The starting design is an antibody Fv modelled against the RNA-binding protein YbxF from Geobacillus stearothermophilus.

Target: MSYEKVLQAGKIVIGTKQTIRALKEGEATEVIVAEDADLPIIEKVTAAANEANVPVTKVDSMKKLGKACKIQVGAAAVAILR

Starting design: VH: QVQLQESGPGLVKPSETLSLTCTVSGFSVSNGDWHWVRQAPGKGLEWLGVIFSDGSTFYNTPFTSRLTISVDTSKNQFSLKLSSVTAADTAVYYCARLDDLTFGHWGQGTLVTVSS VL: EIVLTQSPDFQSVTPKEKVTITCRASQSVESYLHWYQQKPDQSPKLLIKHASTLESGIPSRFSGSGSGTDFTLTINSLEAEDAATYYCQQSLRLPLTFGQGTKLEIK

In silico complex, binder last:
Amino acid sequence: MSYEKVLQAGKIVIGTKQTIRALKEGEATEVIVAEDADLPIIEKVTAAANEANVPVTKVDSMKKLGKACKIQVGAAAVAILR
Amino acid sequence: QVQLQESGPGLVKPSETLSLTCTVSGFSVSNGDWHWVRQAPGKGLEWLGVIFSDGSTFYNTPFTSRLTISVDTSKNQFSLKLSSVTAADTAVYYCARLDDLTFGHWGQGTLVTVSS
Amino acid sequence: EIVLTQSPDFQSVTPKEKVTITCRASQSVESYLHWYQQKPDQSPKLLIKHASTLESGIPSRFSGSGSGTDFTLTINSLEAEDAATYYCQQSLRLPLTFGQGTKLEIK
């Protein structure tokens, strides 16, 4: 279950800007991206993750991803930290 | 310079699987987002799906049960398989690379005819 | 799914005239709208990217404008070689979609 990785994570950052920052700073071990997010966001996050050699997991819903992060809004991207 | 070339059988029988390969030159297939687009004779362009550089895929709704896009890094290729074809699947098939959210590089296209 | 509707479907035009083709999106695509030219038996060719940016190597008689839902491709002085079918395409949301096409012919 792809959302389970977020639920089980000890440390996360939520949001596109924070995810890209965590990738560039070498803090991210995995990135979760929602497929119903805007394509420019998906591509930006995916490119940053590939540059950092960090695996990307796609999930089907921003709403569900936000819920897994325990926030009241949707999330397009989440980074799991060391 | 990035170049794309489709290859595969031009004739496929109904109910069988259409299988095409796109050979990528001048760029690593591992570093791009690779798309398939088709065009039925006399009709417009229809987007089929993508394989992202991370290996994940997204397929257009009508094709979710029949379409598989995959990558072979050892041959620098990506491919399309479309199962259970009918005459409605007769089209020119293009492979294309999405870069900066645009299709700047296309293969020449290959006609696939579905006929008994 | 974002539907793109082009107008007109077909236009027969005299050389040197100004040609305008429109593309309307069923919901905002911001500026993630691109234009392609396709001549018979050829692959599509990128003309305009991100609504208004001319692709390298494309003649300056081509221009694009618009944002949100309403977009225009303009050919300021039509040349014979511009006889082709033109497509708009959005890249804001998956699935990616194309307009139905506008065929231009020379009178």

All structures and binding effects here are computed and would need experimental confirmation. Numbering is sequential along each chain.

The interface centres on target Leu39 and Pro40, a hydrophobic helical patch covered by heavy-chain Phe52 and Leu101 and light-chain Tyr32, Leu92 and Leu94. Salt bridges join light-chain Arg93 to target Asp38 and heavy-chain Asp54 to target Lys58. Like charges also meet: heavy-chain Asp33 lies near target Glu43, and light-chain Glu30 near target Asp38.

## Variant 1

The binder bearing phenylalanine in place of heavy-chain Ser56 and glutamate in place of light-chain Leu92 is predicted to engage the target far less tightly than the starting design, the initial reference. Ser56 hydrogen-bonds to target Lys58, and Leu92 rests against target Asp38 and Pro40. The variant cannot be placed reliably, but glutamate may be repelled by Asp38.

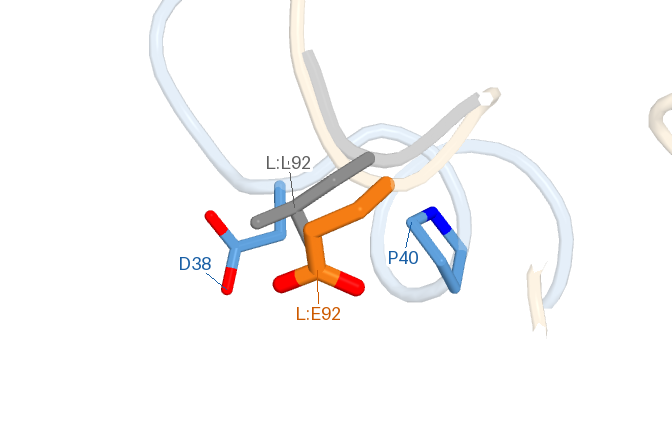
Glutamate (orange) in place of light-chain Leu92 (gray), with target Asp38 and Pro40 (blue). In every panel, a dashed line is a polar contact in that particular model; some don't hold up in repeat predictions, and the text doesn't count them.

## Variant 2

The variant with threonine in place of heavy-chain Ser53 and histidine in place of heavy-chain Asp54 is a far weaker predicted binder than the reference. The original residues hydrogen-bond to target Asn50 and pair with target Lys58, respectively. Without a dependable model of the new complex, the cause remains unclear.

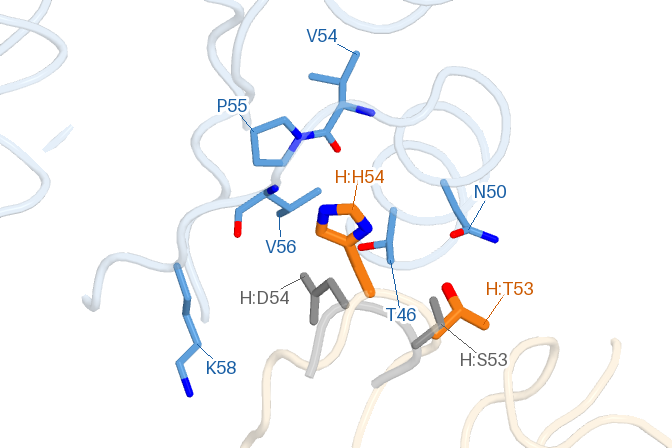
Heavy-chain Thr53 and His54 replacing serine and aspartate, with target Asn50 and Lys58.

## Variant 3

With glycine in place of heavy-chain Asp54 and arginine in place of light-chain Glu30, predicted recognition of the target improves over the reference. Target Lys58 loses both the salt bridge and its hydrogen bond to heavy-chain Ser56. Arg30 only grazes target Asp38, but removes a like-charge pairing. That relief, or glycine's flexibility, may outweigh the lost bonds. Both edits carry forward.

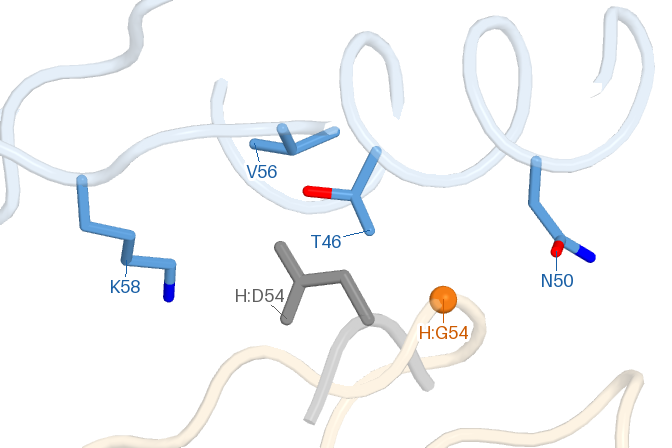
Glycine in place of heavy-chain Asp54, with target Asn50 and Lys58.

## Variant 4

The binder bearing phenylalanine in place of heavy-chain Leu101 and threonine in place of light-chain Ser91 is expected to engage the target far more tightly than the reference does. Like leucine, Phe101 covers target Leu39 and Pro40, and its broad ring may fit them better. Thr91 stays marginal, while heavy-chain Phe58 gains contact with target Ile42 and Lys58. The edits' contributions cannot be separated, and both join the reference.

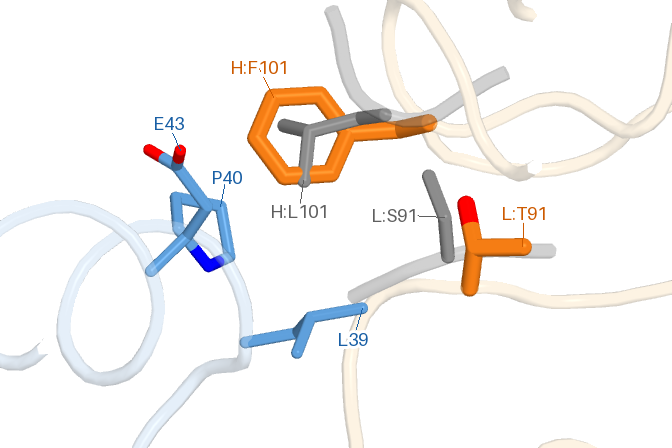
Heavy-chain Phe101 and light-chain Thr91 replacing leucine and serine, with target Leu39, Pro40 and Glu43.

## Variant 5

The variant with tyrosine in place of heavy-chain Phe101, glutamine in place of light-chain Arg30 and aspartate in place of light-chain Leu92 is computed to be a far weaker binder than the reference. Its placement is uncertain. The light-chain edits make the surroundings of target Asp38 more negative, and tyrosine's hydroxyl may suit the hydrophobic patch poorly.

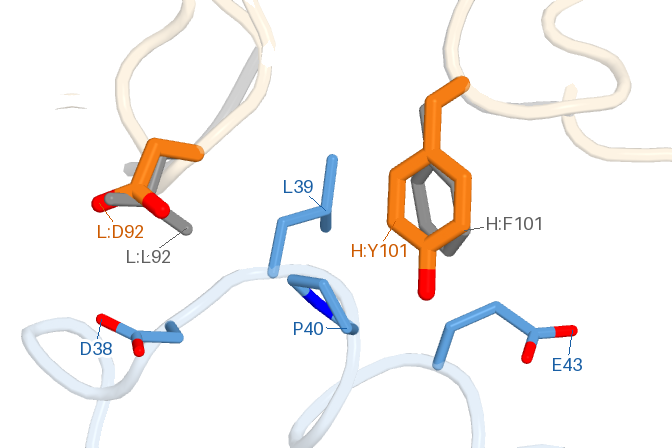
Light-chain Asp92 and heavy-chain Tyr101 laid onto the reference pose, with target Asp38, Leu39, Pro40 and Glu43.

## Variant 6

With leucine in place of heavy-chain Ser53, phenylalanine in place of heavy-chain Leu98 and glutamine in place of light-chain Thr91, modelled recognition is far poorer than in the reference. Leu53 and Phe98 turn glancing contacts with target Asn50 and Leu39 into closer packing, but heavy-chain Phe101 loses Leu39. The added bulk may displace a more useful contact.

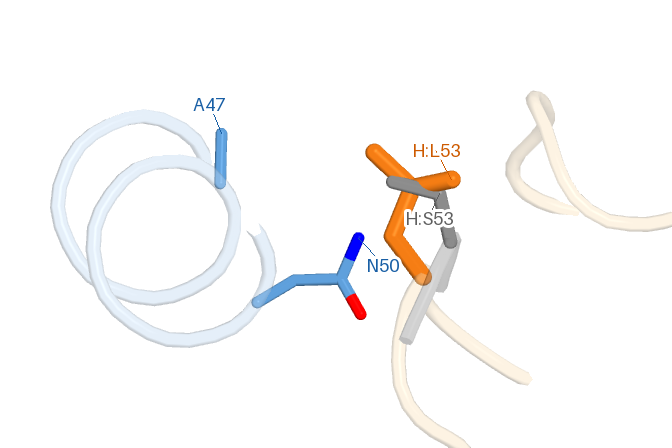
Leucine in place of heavy-chain Ser53, with target Ala47 and Asn50.

## Variant 7

The binder bearing histidine in place of heavy-chain Phe52 and isoleucine in place of light-chain Thr91 is predicted to hold the target far less tightly than the reference does. Phe52 lies against target Leu39 and Ile42, whereas Thr91 only brushes Leu39. No reliable arrangement emerges, though the smaller, polar histidine plausibly matches these aliphatic residues less well.

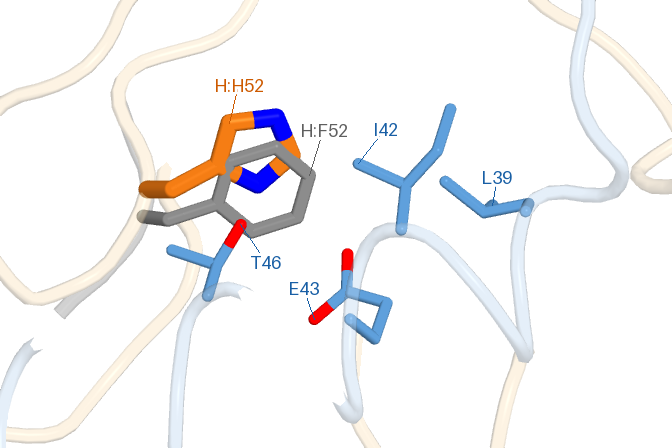
Histidine in place of heavy-chain Phe52, with target Leu39 and Ile42.

## Variant 8

The variant whose heavy chain has serine in place of Asn31, threonine in place of Ser56 and aspartate in place of Gly104 is a stronger predicted binder than the reference. Thr56 settles against target Thr46, which serine scarcely reaches. Its extra methyl group may explain the gain, although Ser31 and Asp104, which lack steady target contacts, could act indirectly. All three edits carry forward.

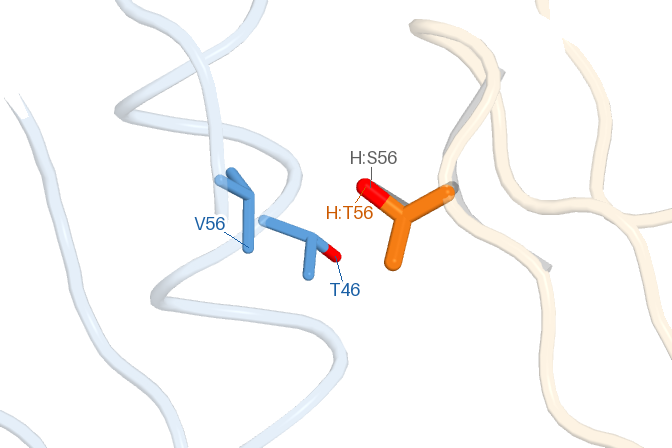
Threonine in place of heavy-chain Ser56, with target Thr46 and Val56.

## Variant 9

With glutamate in place of Gly54, lysine in place of Phe58 and tyrosine in place of Phe101, all heavy-chain edits, computed recognition is far poorer than in the reference. The new lysine pairs with target Glu35 but gives up the ring's packing against target Ile42 and Lys58. Tyr101 loses target Leu39, and heavy-chain Thr57 loses its backbone hydrogen bond to target Lys58. New contacts, including Glu54 against target Thr46 and Asn50, apparently cannot compensate.

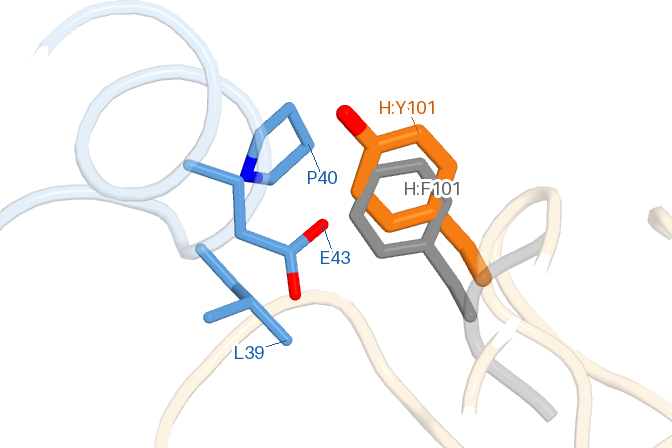
Tyrosine in place of heavy-chain Phe101, with target Leu39, Pro40 and Glu43.

## Variant 10

The binder bearing tyrosine in place of heavy-chain Phe58 and methionine in place of light-chain Arg93 is expected to engage the target far less tightly than the reference does. Its bound position is unresolved. Neutral methionine cannot keep the salt bridge to target Asp38, and an added hydroxyl might disturb the ring's fit against target Glu35, Ile42 and Lys58.

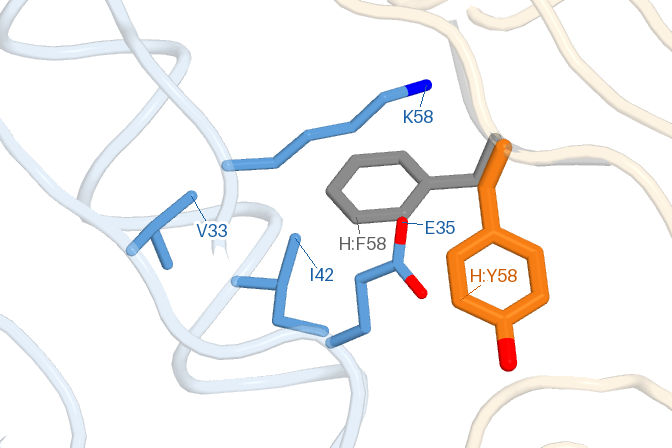
Tyrosine in place of heavy-chain Phe58, laid onto the reference pose, with target Glu35, Ile42 and Lys58.

## Variant 11

The variant with arginine in place of light-chain Thr91 and alanine in place of light-chain Leu92 is a weaker predicted binder than the reference. Ala92 keeps the backbone hydrogen bond to target Leu39 but loses leucine's packing against target Asp38. Arg91 makes little contact, and heavy-chain Phe101 loses target Leu39 and Pro40, suggesting a loosened centre despite new heavy-chain contacts with target Thr46 and Asn50.

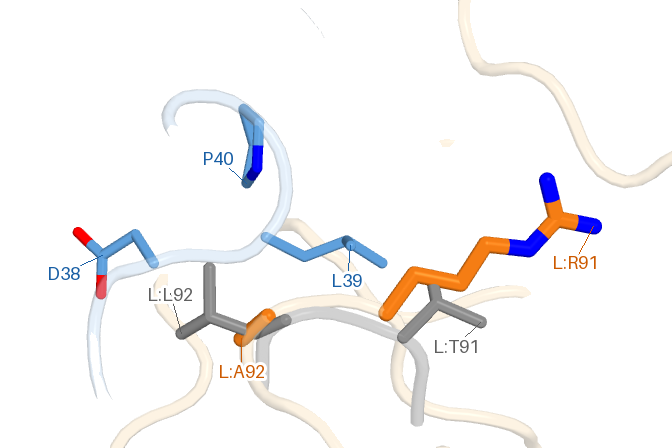
Light-chain Arg91 and Ala92 replacing threonine and leucine, with target Asp38, Leu39 and Pro40.

## Variant 12

With isoleucine in place of Val29, tryptophan in place of Phe52 and leucine in place of Gly54 in the heavy chain, predicted recognition is far poorer than in the reference. Trp52 keeps target Ile42 and reaches Glu43 and Thr46 but leaves Leu39, possibly a costly exchange. Leu54 meets target Asn50 more fully than glycine does, and Ile29 makes no lasting target contact.

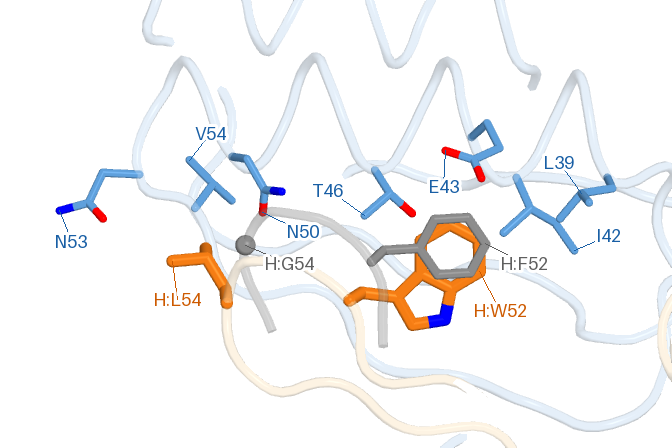
Heavy-chain Trp52 and Leu54 replacing phenylalanine and glycine, with target Leu39, Ile42, Glu43, Thr46 and Asn50.

## Variant 13

The binder bearing tyrosine in place of heavy-chain Thr56 and phenylalanine in place of light-chain Thr91 is modelled as engaging the target far less tightly than the reference does. Tyr56 extends beyond target Thr46 to Val33, Ile42 and Lys58, while heavy-chain Phe58 loses the latter two. The rings may compete for one surface. Phe91 only skims the target.

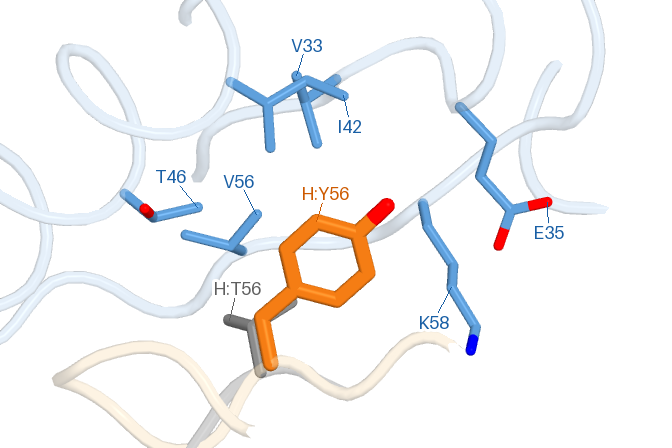
Tyrosine in place of heavy-chain Thr56, with target Val33, Ile42, Thr46 and Lys58.

## Variant 14

The variant with serine in place of both heavy-chain Gly54 and Thr56 is a far weaker predicted binder than the reference. Ser56 loses the packing against target Thr46, consistent with a useful role for threonine's methyl group, and Ser54 makes only faint contacts. These small changes do not fully explain so large a drop.

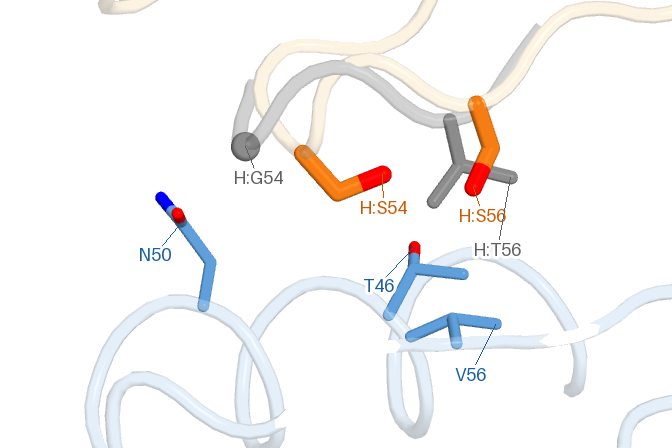
Serine in place of heavy-chain Gly54 and Thr56, with target Thr46, Asn50 and Val56.

## Variant 15

With tyrosine in place of heavy-chain Phe52, alanine in place of light-chain Leu92 and serine in place of light-chain Arg93, expected recognition is far poorer than in the reference. The complex cannot be modelled with confidence. Removing both side chains that hold target Asp38 may contribute, as may a hydroxyl near target Leu39 and Ile42.

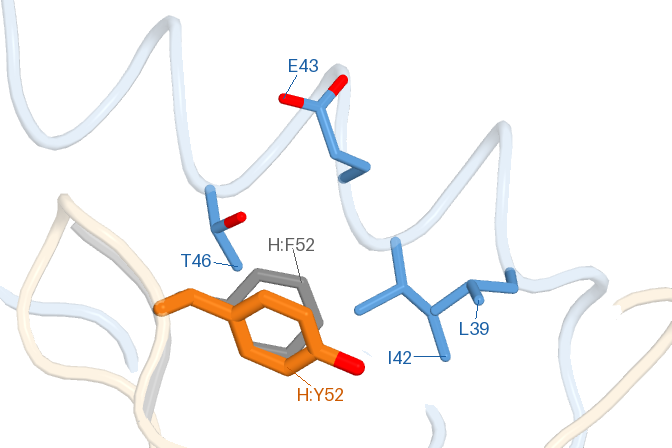
Tyrosine in place of heavy-chain Phe52, laid onto the reference pose, with target Leu39 and Ile42.

## Variant 16

The binder bearing tyrosine in place of heavy-chain Leu98 and glutamine in place of light-chain Thr91 is predicted to engage the target less tightly than the reference does. Unlike leucine, Tyr98 lies closely against target Leu39 and Glu43, while Gln91 stays peripheral. As in variant 6, heavy-chain Phe101 loses Leu39, again suggesting crowding.

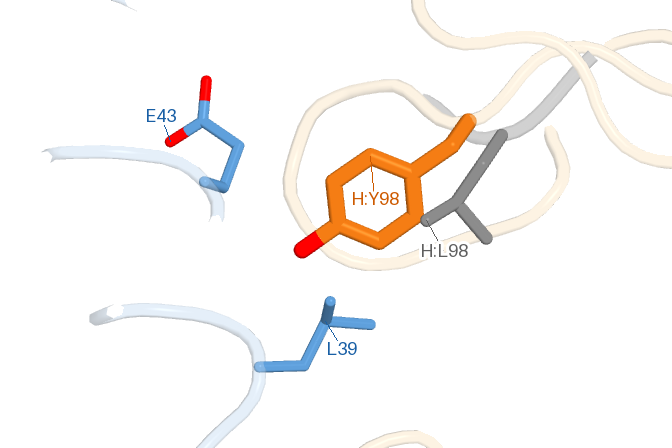
Tyrosine in place of heavy-chain Leu98, with target Leu39 and Glu43.

## Variant 17

The variant with leucine in place of heavy-chain Ser53 and methionine in place of light-chain Arg93 is computed to be a far weaker binder than the reference. Leu53 gains packing against target Asn50, but Met93 only brushes target Asp36, Asp38 and Leu39, and the binder shifts. The lost salt bridge may help set its orientation.

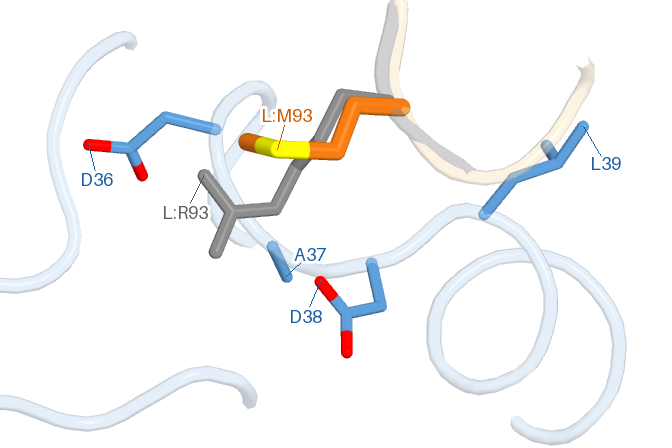
Methionine in place of light-chain Arg93, with target Asp36, Asp38 and Leu39.

## The resulting design

Variant 8 is the best overall, with a confidently modelled interface and far stronger predicted binding than the start. It carries heavy-chain Ser31, Gly54, Thr56, Phe101 and Asp104, and light-chain Arg30 and Thr91.

Final design: VH: QVQLQESGPGLVKPSETLSLTCTVSGFSVSSGDWHWVRQAPGKGLEWLGVIFSGGTTFYNTPFTSRLTISVDTSKNQFSLKLSSVTAADTAVYYCARLDDFTFDHWGQGTLVTVSS VL: EIVLTQSPDFQSVTPKEKVTITCRASQSVRSYLHWYQQKPDQSPKLLIKHASTLESGIPSRFSGSGSGTDFTLTINSLEAEDAATYYCQQTLRLPLTFGQGTKLEIK

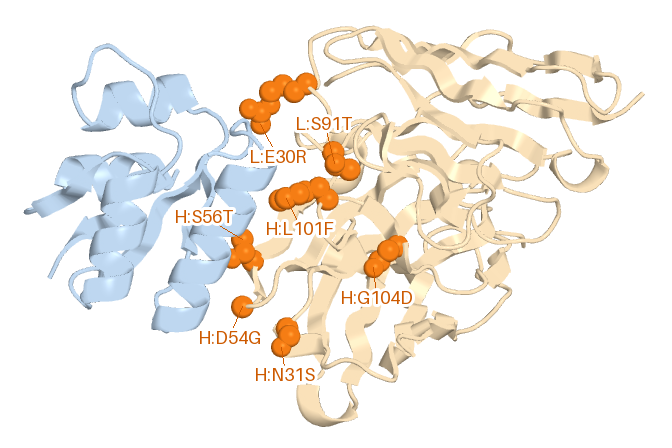
The final complex, with the target pale blue, the binder pale orange and side chains changed from the start as orange spheres.

## What the target favors

Because every variant combines edits, preferences at single positions are inferences. The predictions favor hydrophobic cover of target Leu39, Pro40 and Ile42, with phenylalanine at heavy-chain positions 52, 58 and 101, supported by the unedited light-chain Tyr32 and Leu94. Around target Asp38, they favor light-chain Leu92 for packing, Arg93 for its salt bridge, and no acidic residue at light-chain position 30 or 92. Elsewhere, small residues fare best: heavy-chain Ser53, Gly54 and Thr56, and light-chain Thr91.

The predictions disfavor polar or larger replacements for the three phenylalanines. They also disfavor added bulk at heavy-chain positions 56 and 98 or light-chain position 91, which often accompanies lost packing by those rings.